The target is GTP pyrophosphokinase from Planctomycetota.

Target sequence: MLELTPRFDEALRFAVSVHRHQVRNVTETPYVGHLLRVCGLVLEYGGTEDEAIAGLLHDALEDQNRPGLVDEIKQRFGPQVLEIVRECSDTTQRPKPPWRERKEQFLRRLAEANAAVRLVVAADKWDNVNNLLVLLRRFGPEIWQHFRGGREGTLWYYREIVSVLRRASQNPLILDLAERVEQLHKLAKA

Starting binder sequence: DDDDSDGDDDSDYLSGEAGRQLRHANRVLDREADDDDELARVGMKVLAKALKKIKDDPDMSPEEAARLLKKTAKEVKKAIRKVKKAR

Modelled complex:
């Protein structure tokens, strides 16, 4: 059933609370905008309530982790939501591996991921690529200095994401992501 | 005071005081450029130079990076205003 329940209302409030003071890189706009777009894409492309909640919470552990947060997500939203959120995270290692190594590790995990994780990751990366297109158009190529992977690393990473996702799925969101990634390549090399 | 992750997708890649000064510099740039893409690119050129210096110097302390970025916010403002005056 595609009808959303009060659990979803709770997830909206929780995501706002967890990310209240967080902003997006460069633009400094409220981070929840990204979460809402990811959630919206998951719903638009046929995701379940659990997947939509995972979309809202996909950065909670990576960006806003604290003692008890894992248990709180599990208790409020269930083990399936928690599993998706964990699988969307880049790394749990401390200290963090170098950027390229982290992305390669994530790509290997994504290759084995289930359909729920693939949908949420596709939505997340769609919004990230769209944001990069906006930033590159507005600020020009100097924007790459805000990103650890730089131009070449970032372009490599998003093509690899598309490659991995397309091997497992024909979902229209993944096809839309692929198109946007090619637009990013064209704009970044122009 | 937790060190955040590098922020290599859509998160900050600087943490602590350096991260706060970078966010301040971004806000100064946005305010001074006021939806003008040419001015935004002028400011971004100044800011990107500082970020490259931080990235290229593994021995720069977090405190040095914060001081550089604080100075850079002032330079961004000055650079944008100079172009505005020249128009």

All structures and binding effects described here are predicted by computation, and none has been measured.

The first candidate applies p.Arg23Tyr/p.Ala48Gly to the starting binder, and predicted affinity falls sharply. Originally, binder Arg23 in helix 1 rests against target Glu28, while binder Ala48 in helix 2 fits against target Glu142 and Gln145. The variant cannot be placed reliably on the target. Tyrosine replaces a flexible cation with a rigid ring, and glycine removes a packing methyl group and tends to loosen helices, so either could be responsible. The starting sequence remains the working design.

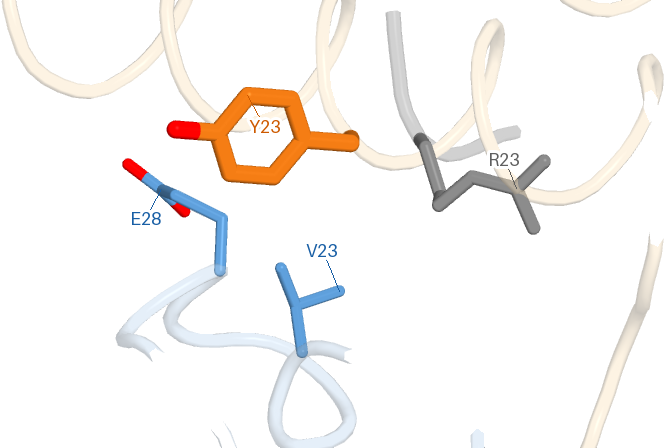
The site of p.Arg23Tyr with target Val23 and Glu28, showing the old side chain in gray, the new one in orange and target residues in blue. Only one of the repeated predictions is pictured each time, with dashes for its possible hydrogen bonds; the text goes by what most predictions agree on, which may be fewer bonds.

With p.Arg41His, the modelled interface deteriorates severely. Binder Arg41, in helix 2, lies against target Phe139 and hydrogen bonds to the backbone of target Arg137 and Arg138. No dependable pose emerges for the histidine variant, which is set aside. A short, stiff imidazole may be unable to follow this surface as an extended, flexible side chain can.

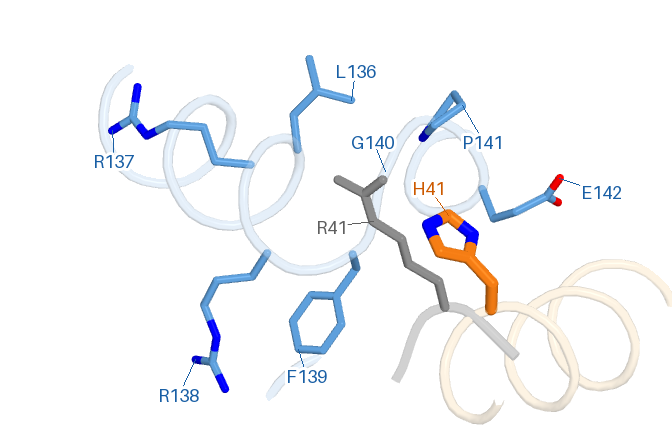
Mutation p.Arg41His beside the target stretch from Leu136 to Glu142.

The pair p.Ser5Asp/p.Asp12Ala leaves predicted affinity about where it was. Both positions belong to the binder's acidic N-terminal loop. Residue 5 only grazes target Lys96, whether serine or aspartate, and residue 12 gives up a marginal contact with target Asn25. A salt bridge from binder Asp9 to target Lys103 also disappears without evident cost, which suggests a tolerant loop. Neither mutation is kept.

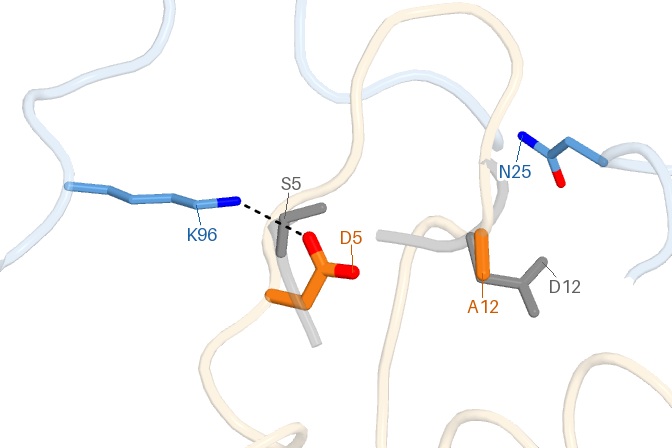
Mutations p.Ser5Asp/p.Asp12Ala with target Asn25 and Lys96.

The single mutation p.Arg23Ala produces a steep fall in predicted affinity. Alanine removes the long side chain that lies against target Glu28, and the model no longer settles on a credible complex. Since nothing else changes, the loss can be assigned to binder position 23. Arginine's reach and positive charge probably both suit the neighbouring glutamate, and it stays in the working design.

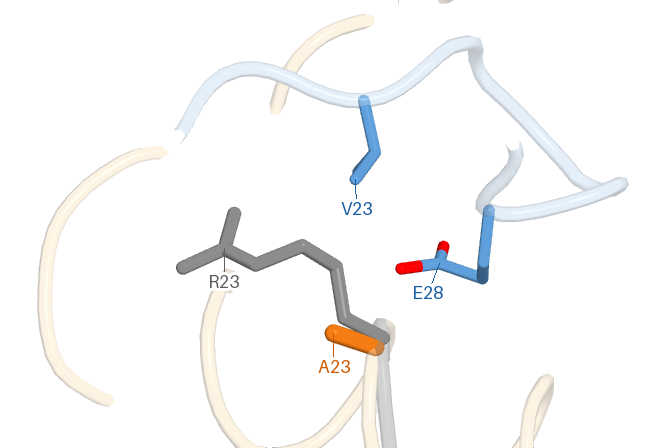
Mutation p.Arg23Ala, laid onto the earlier design's pose, with target Val23 and Glu28.

Combining p.Met44Ser/p.Leu51Tyr in helix 2 makes the modelled interface much worse. Binder Met44 nestles among target Phe139, Glu142, Ile143 and His146, and binder Leu51 meets target Gln145 and His146. The variant has no trustworthy pose and is dropped. A small, polar serine would plausibly leave the largely hydrophobic patch uncovered, while tyrosine might crowd the leucine site, but the two effects cannot be separated.

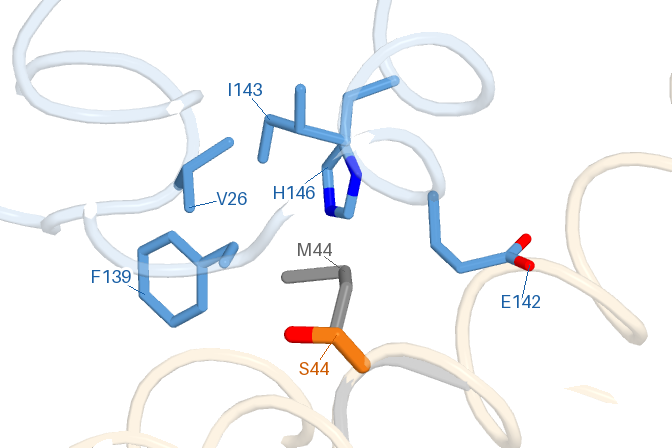
Mutation p.Met44Ser, laid onto the earlier design's pose, with target Val26, Phe139, Glu142, Ile143 and His146.

For p.Ser5Asp/p.Leu51Thr, predicted affinity falls, and the working design is retained. Binder Ser5 has only a glancing contact with target Lys96, whereas binder Leu51 packs against target Gln145 and His146. The new contacts are too uncertain to describe. Because aspartate at position 5 was tolerated in an earlier pair, suspicion rests on threonine, which is shorter than leucine and less suited to a helix, although that remains an inference.

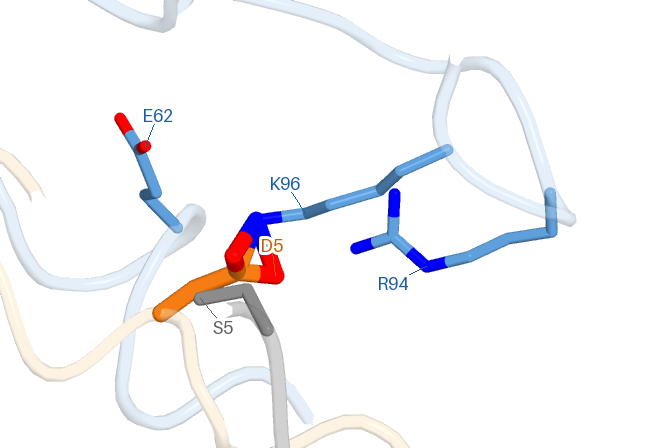
Mutation p.Ser5Asp with target Glu62, Arg94 and Lys96.

Introducing p.Asn26Ala causes a large deterioration of the modelled interface. From helix 1, binder Asn26 touches target Val26 and hydrogen bonds to target His146, linking a loop and a helix of the target. With alanine, no convincing bound arrangement is found. A methyl group cannot form that hydrogen bond and fills less space, which may explain the loss, and asparagine is retained.

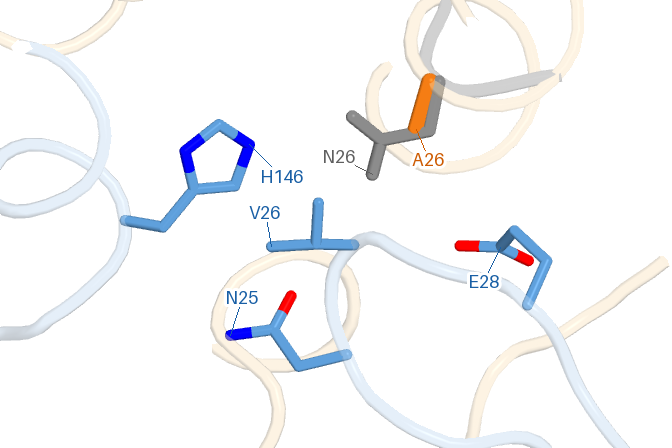
Mutation p.Asn26Ala, laid onto the earlier design's pose, with target Asn25, Val26, Glu28 and His146.

With p.Asp34Gly, predicted affinity rises. Binder Asp34, in the loop between helices 1 and 2, has no stable contact with the target, but glycine there forms a hydrogen bond through its backbone to target Arg138. Its conformational freedom may let the loop turn toward the arginine. The gain comes even though binder Tyr13 loses its packing against target His146, and the mutation enters the working design.

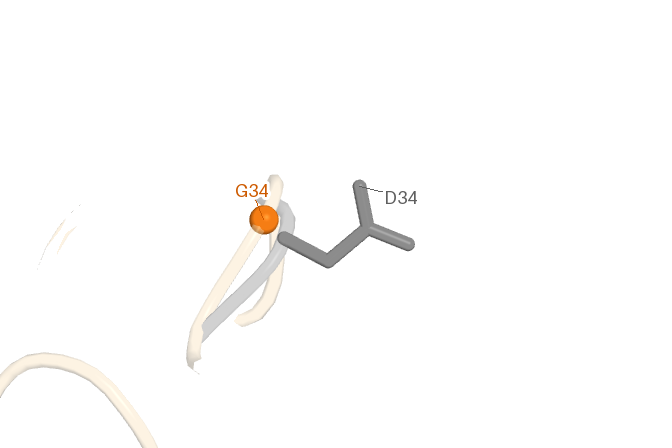
The site of p.Asp34Gly, with no target residue near enough to be drawn.

The substitution p.Leu51Met makes no appreciable difference to predicted affinity and is not adopted. Leucine contacts both Gln145 and His146 of the target, while methionine keeps only Gln145. This helix 2 position seems to accept another flexible hydrophobic side chain of similar size, even without the histidine contact.

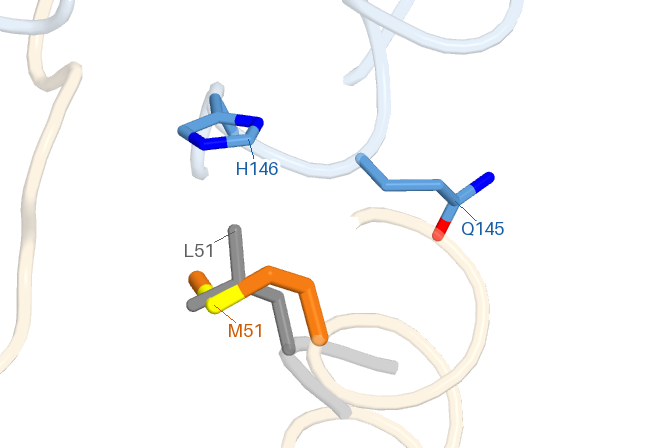
Mutation p.Leu51Met with target Gln145 and His146.

After p.Asp6Thr, the modelled interface is about as good as before. In the working design, binder Asp6 merely brushes target Asp63, and threonine does the same. Binder Asp10 gains a backbone-to-backbone hydrogen bond with target Arg148, but neither this nor the removal of a negative charge yields a net benefit, so aspartate stays.

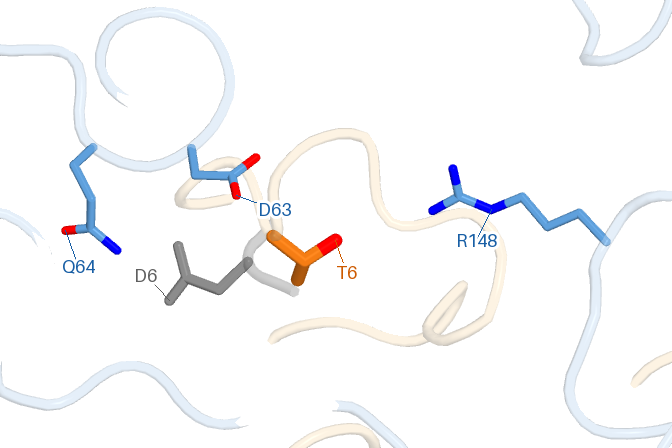
Mutation p.Asp6Thr with target Asp63, Gln64 and Arg148.

The candidate carrying p.Ala48Leu shows a large fall in predicted affinity and is discarded. Binder Ala48 sits against Glu142 and Gln145 on a target helix, and the leucine variant cannot be positioned with any certainty. The likely reason is steric: where two helices approach closely enough for a methyl group to make contact, a larger side chain can force them apart.

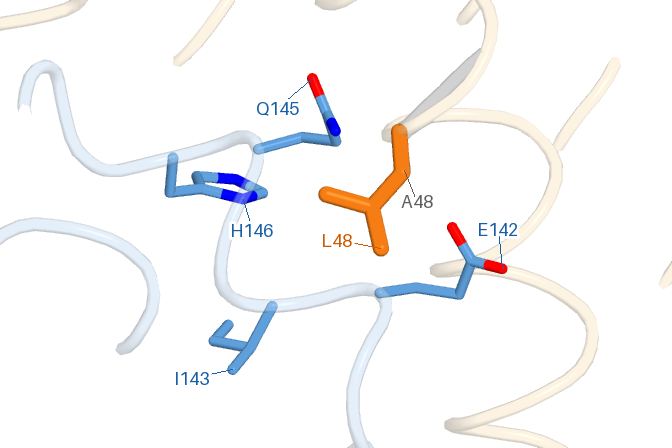
Mutation p.Ala48Leu, laid onto the earlier design's pose, with target Glu142, Ile143, Gln145 and His146.

With p.Asp12Asn/p.Asp37Leu, the modelled interface improves. In the working design, binder Asp12 forms a salt bridge with target Arg148, packs against target Phe147 and Arg148, and shares a backbone hydrogen bond with target His146. Asn12 instead only skims target Asn25 and Glu28. In helix 2, binder Leu37 keeps the packing that Asp37 made against target Arg138 but gives up the salt bridge.

The binder also shifts, bringing its Tyr13 against target Arg148, while binder Arg27 loses its salt bridge to target Glu28 and binder Ala40 leaves target Arg138. Leucine may suit the aliphatic stem of Arg138 and favor the helix, but the contacts, mostly losses, do not readily explain the gain. Neither mutation can be credited alone, and both are carried forward.

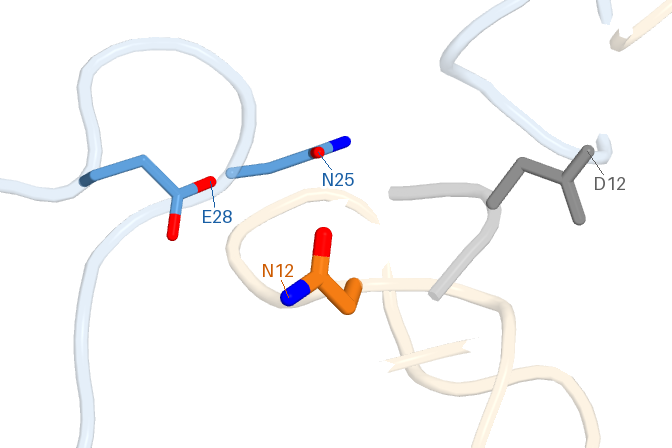
Mutation p.Asp12Asn, with the old binder laid onto the new pose, near target Asn25 and Glu28.

Making p.Asp30Asn in helix 1 raises predicted affinity. Binder Asp30 forms a salt bridge with target Arg138. Asparagine holds that partner through a hydrogen bond, and also packs against target Thr27 and hydrogen bonds to the backbone of target Val26 and Thr27. Unlike a carboxylate, an amide can donate hydrogen bonds, and an uncharged side chain may simply sit more comfortably against this target loop. Asn30 joins the working design.

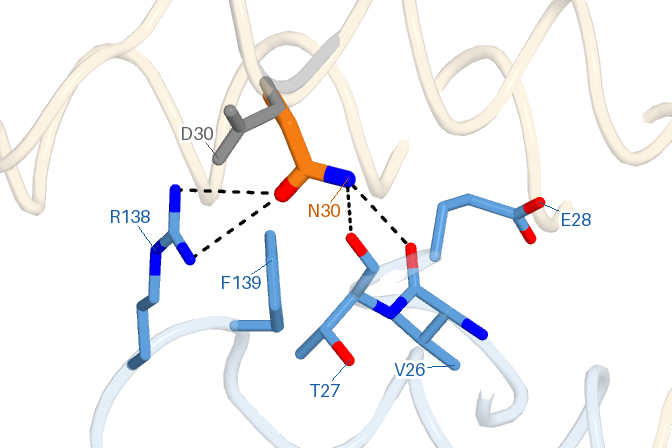
Mutation p.Asp30Asn with target Val26, Thr27, Glu28, Arg138 and Phe139.

Under p.Arg41Gln, predicted affinity holds steady, and arginine is kept. Glutamine loses the hydrogen bonds to the backbone of target Arg137 and Arg138 but still lies against target Phe139. Those bonds therefore appear dispensable here. The contrast with histidine, although it was tested in an earlier design, suggests that flexible packing against the phenylalanine matters more than charge.

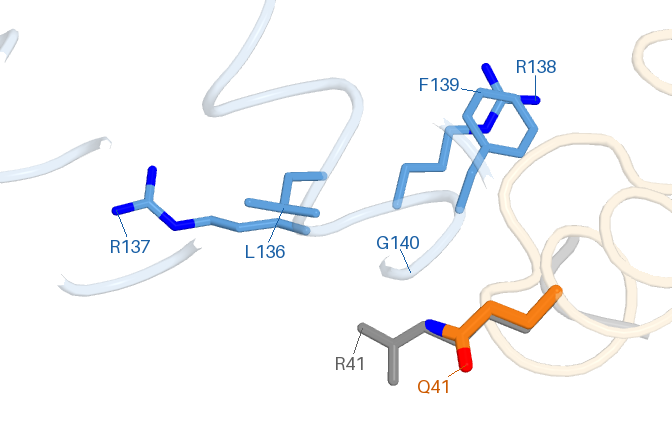
Mutation p.Arg41Gln beside the target stretch from Leu136 to Gly140.

The loop mutations p.Ser5Asp/p.Gly7Asp leave the modelled interface neither better nor worse. Binder residue 5 trades packing against target Asp63 for a backbone hydrogen bond to target Lys96, and residue 7 loses its backbone hydrogen bond to target Lys103. Binder Asp9 meanwhile gains packing and a hydrogen bond with target Tyr158. The loop seems to exchange one set of contacts for an equivalent one, and the pair is not retained.

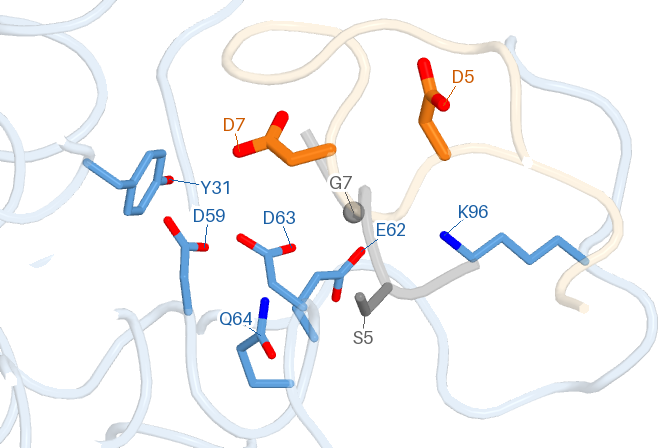
Mutations p.Ser5Asp/p.Gly7Asp with target residues including Asp59, Asp63 and Lys96.

With p.Asn26Trp, predicted affinity falls. Binder Asn26 now contacts target Val26 and Glu28 and hydrogen bonds to target Glu28 and His146. Tryptophan keeps the Val26 contact and the His146 bond and adds packing against target Phe139, Ile143 and His146, but lets go of Glu28. As the pose shifts, binder Asp10 and Asn30 lose hydrogen bonds to the backbone of target Asn25 and Thr27, respectively, and binder Met44 separates from target His146. The bulky ring apparently gains its contacts at its neighbours' expense, and it is rejected.

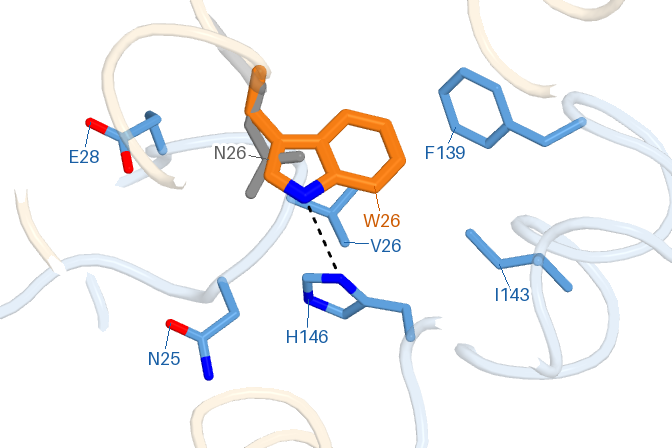
Mutation p.Asn26Trp with target Asn25, Val26, Glu28, Phe139, Ile143 and His146.

Near the binder's N terminus, p.Asp2Gln has essentially no effect on predicted affinity. Aspartate makes no lasting contact with the target, whereas glutamine reaches target Asp63. A contact so close to a presumably mobile chain end may be worth little, and the working design is unchanged.

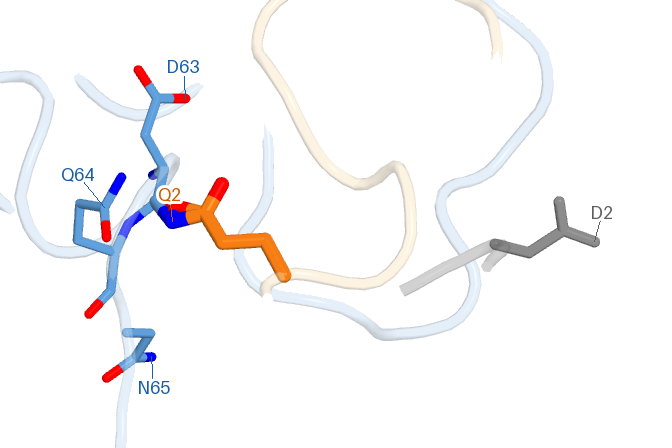
Mutation p.Asp2Gln, with the old binder laid onto the new pose, near target Asp63, Gln64 and Asn65.

The combination p.Gly7Asn/p.Asp30Asn is not the one tested here, since position 30 is already asparagine: the candidate is p.Gly7Asn/p.Asn30Met, and its predicted affinity is level with the working design's. Binder residue 7 loses its backbone hydrogen bond to target Lys103, while binder Asp6 gains a salt bridge with target Lys96. Binder Met30 gives up the hydrogen bonds of asparagine and packs against target Thr27 and Phe139. Hydrophobic contact may substitute for polar contact at this position, although the accompanying mutation leaves that uncertain. The pair is not adopted.

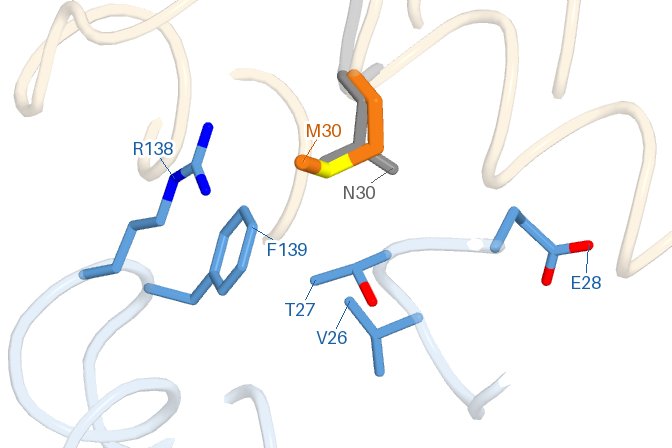
Mutation p.Asn30Met with target Val26, Thr27, Glu28, Arg138 and Phe139.

The best design of the series carries p.Asp12Asn/p.Asp30Asn/p.Asp34Gly/p.Asp37Leu. Its predicted affinity is far above that of the starting binder, and its interface is modelled with confidence.

Final binder sequence: DDDDSDGDDDSNYLSGEAGRQLRHANRVLNREAGDDLELARVGMKVLAKALKKIKDDPDMSPEEAARLLKKTAKEVKKAIRKVKKAR

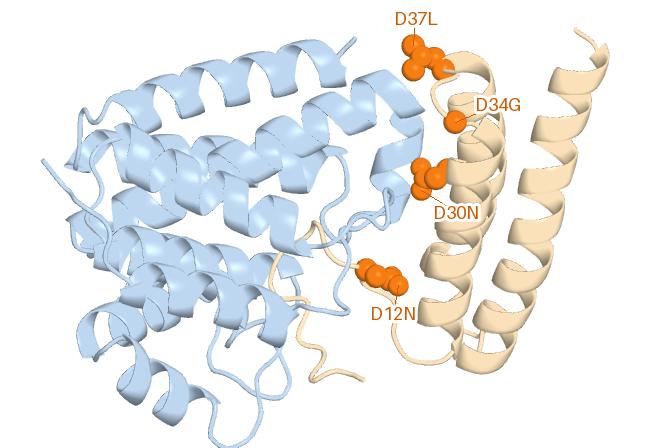
The whole final complex, with the target in pale blue, the binder in pale orange and the side chains that differ from the start as orange spheres.

The predictions favor a binder whose two contacting helices cover the target surface from Arg137 to His146 and the adjacent target loop from Val26 to Glu28. On binder helix 1, they favor arginine at position 23 against target Glu28, a compact hydrogen-bonding amide at 26, and an uncharged residue such as asparagine at 30. On helix 2, they favor a long, flexible side chain at 41 against target Phe139, a small alanine at 48, and leucine or methionine at 51. Methionine at 44 and leucine at 37 are also supported, though only through paired mutations. Glycine at 34 suits the connecting loop, whose backbone engages target Arg138.

The changes to avoid are truncation at binder positions 23 or 26, bulk at 26 or 48, and histidine at 41. Aspartates near target Arg138 are not favored merely because they can form salt bridges, and changes confined to the binder's N-terminal loop do little to predicted affinity.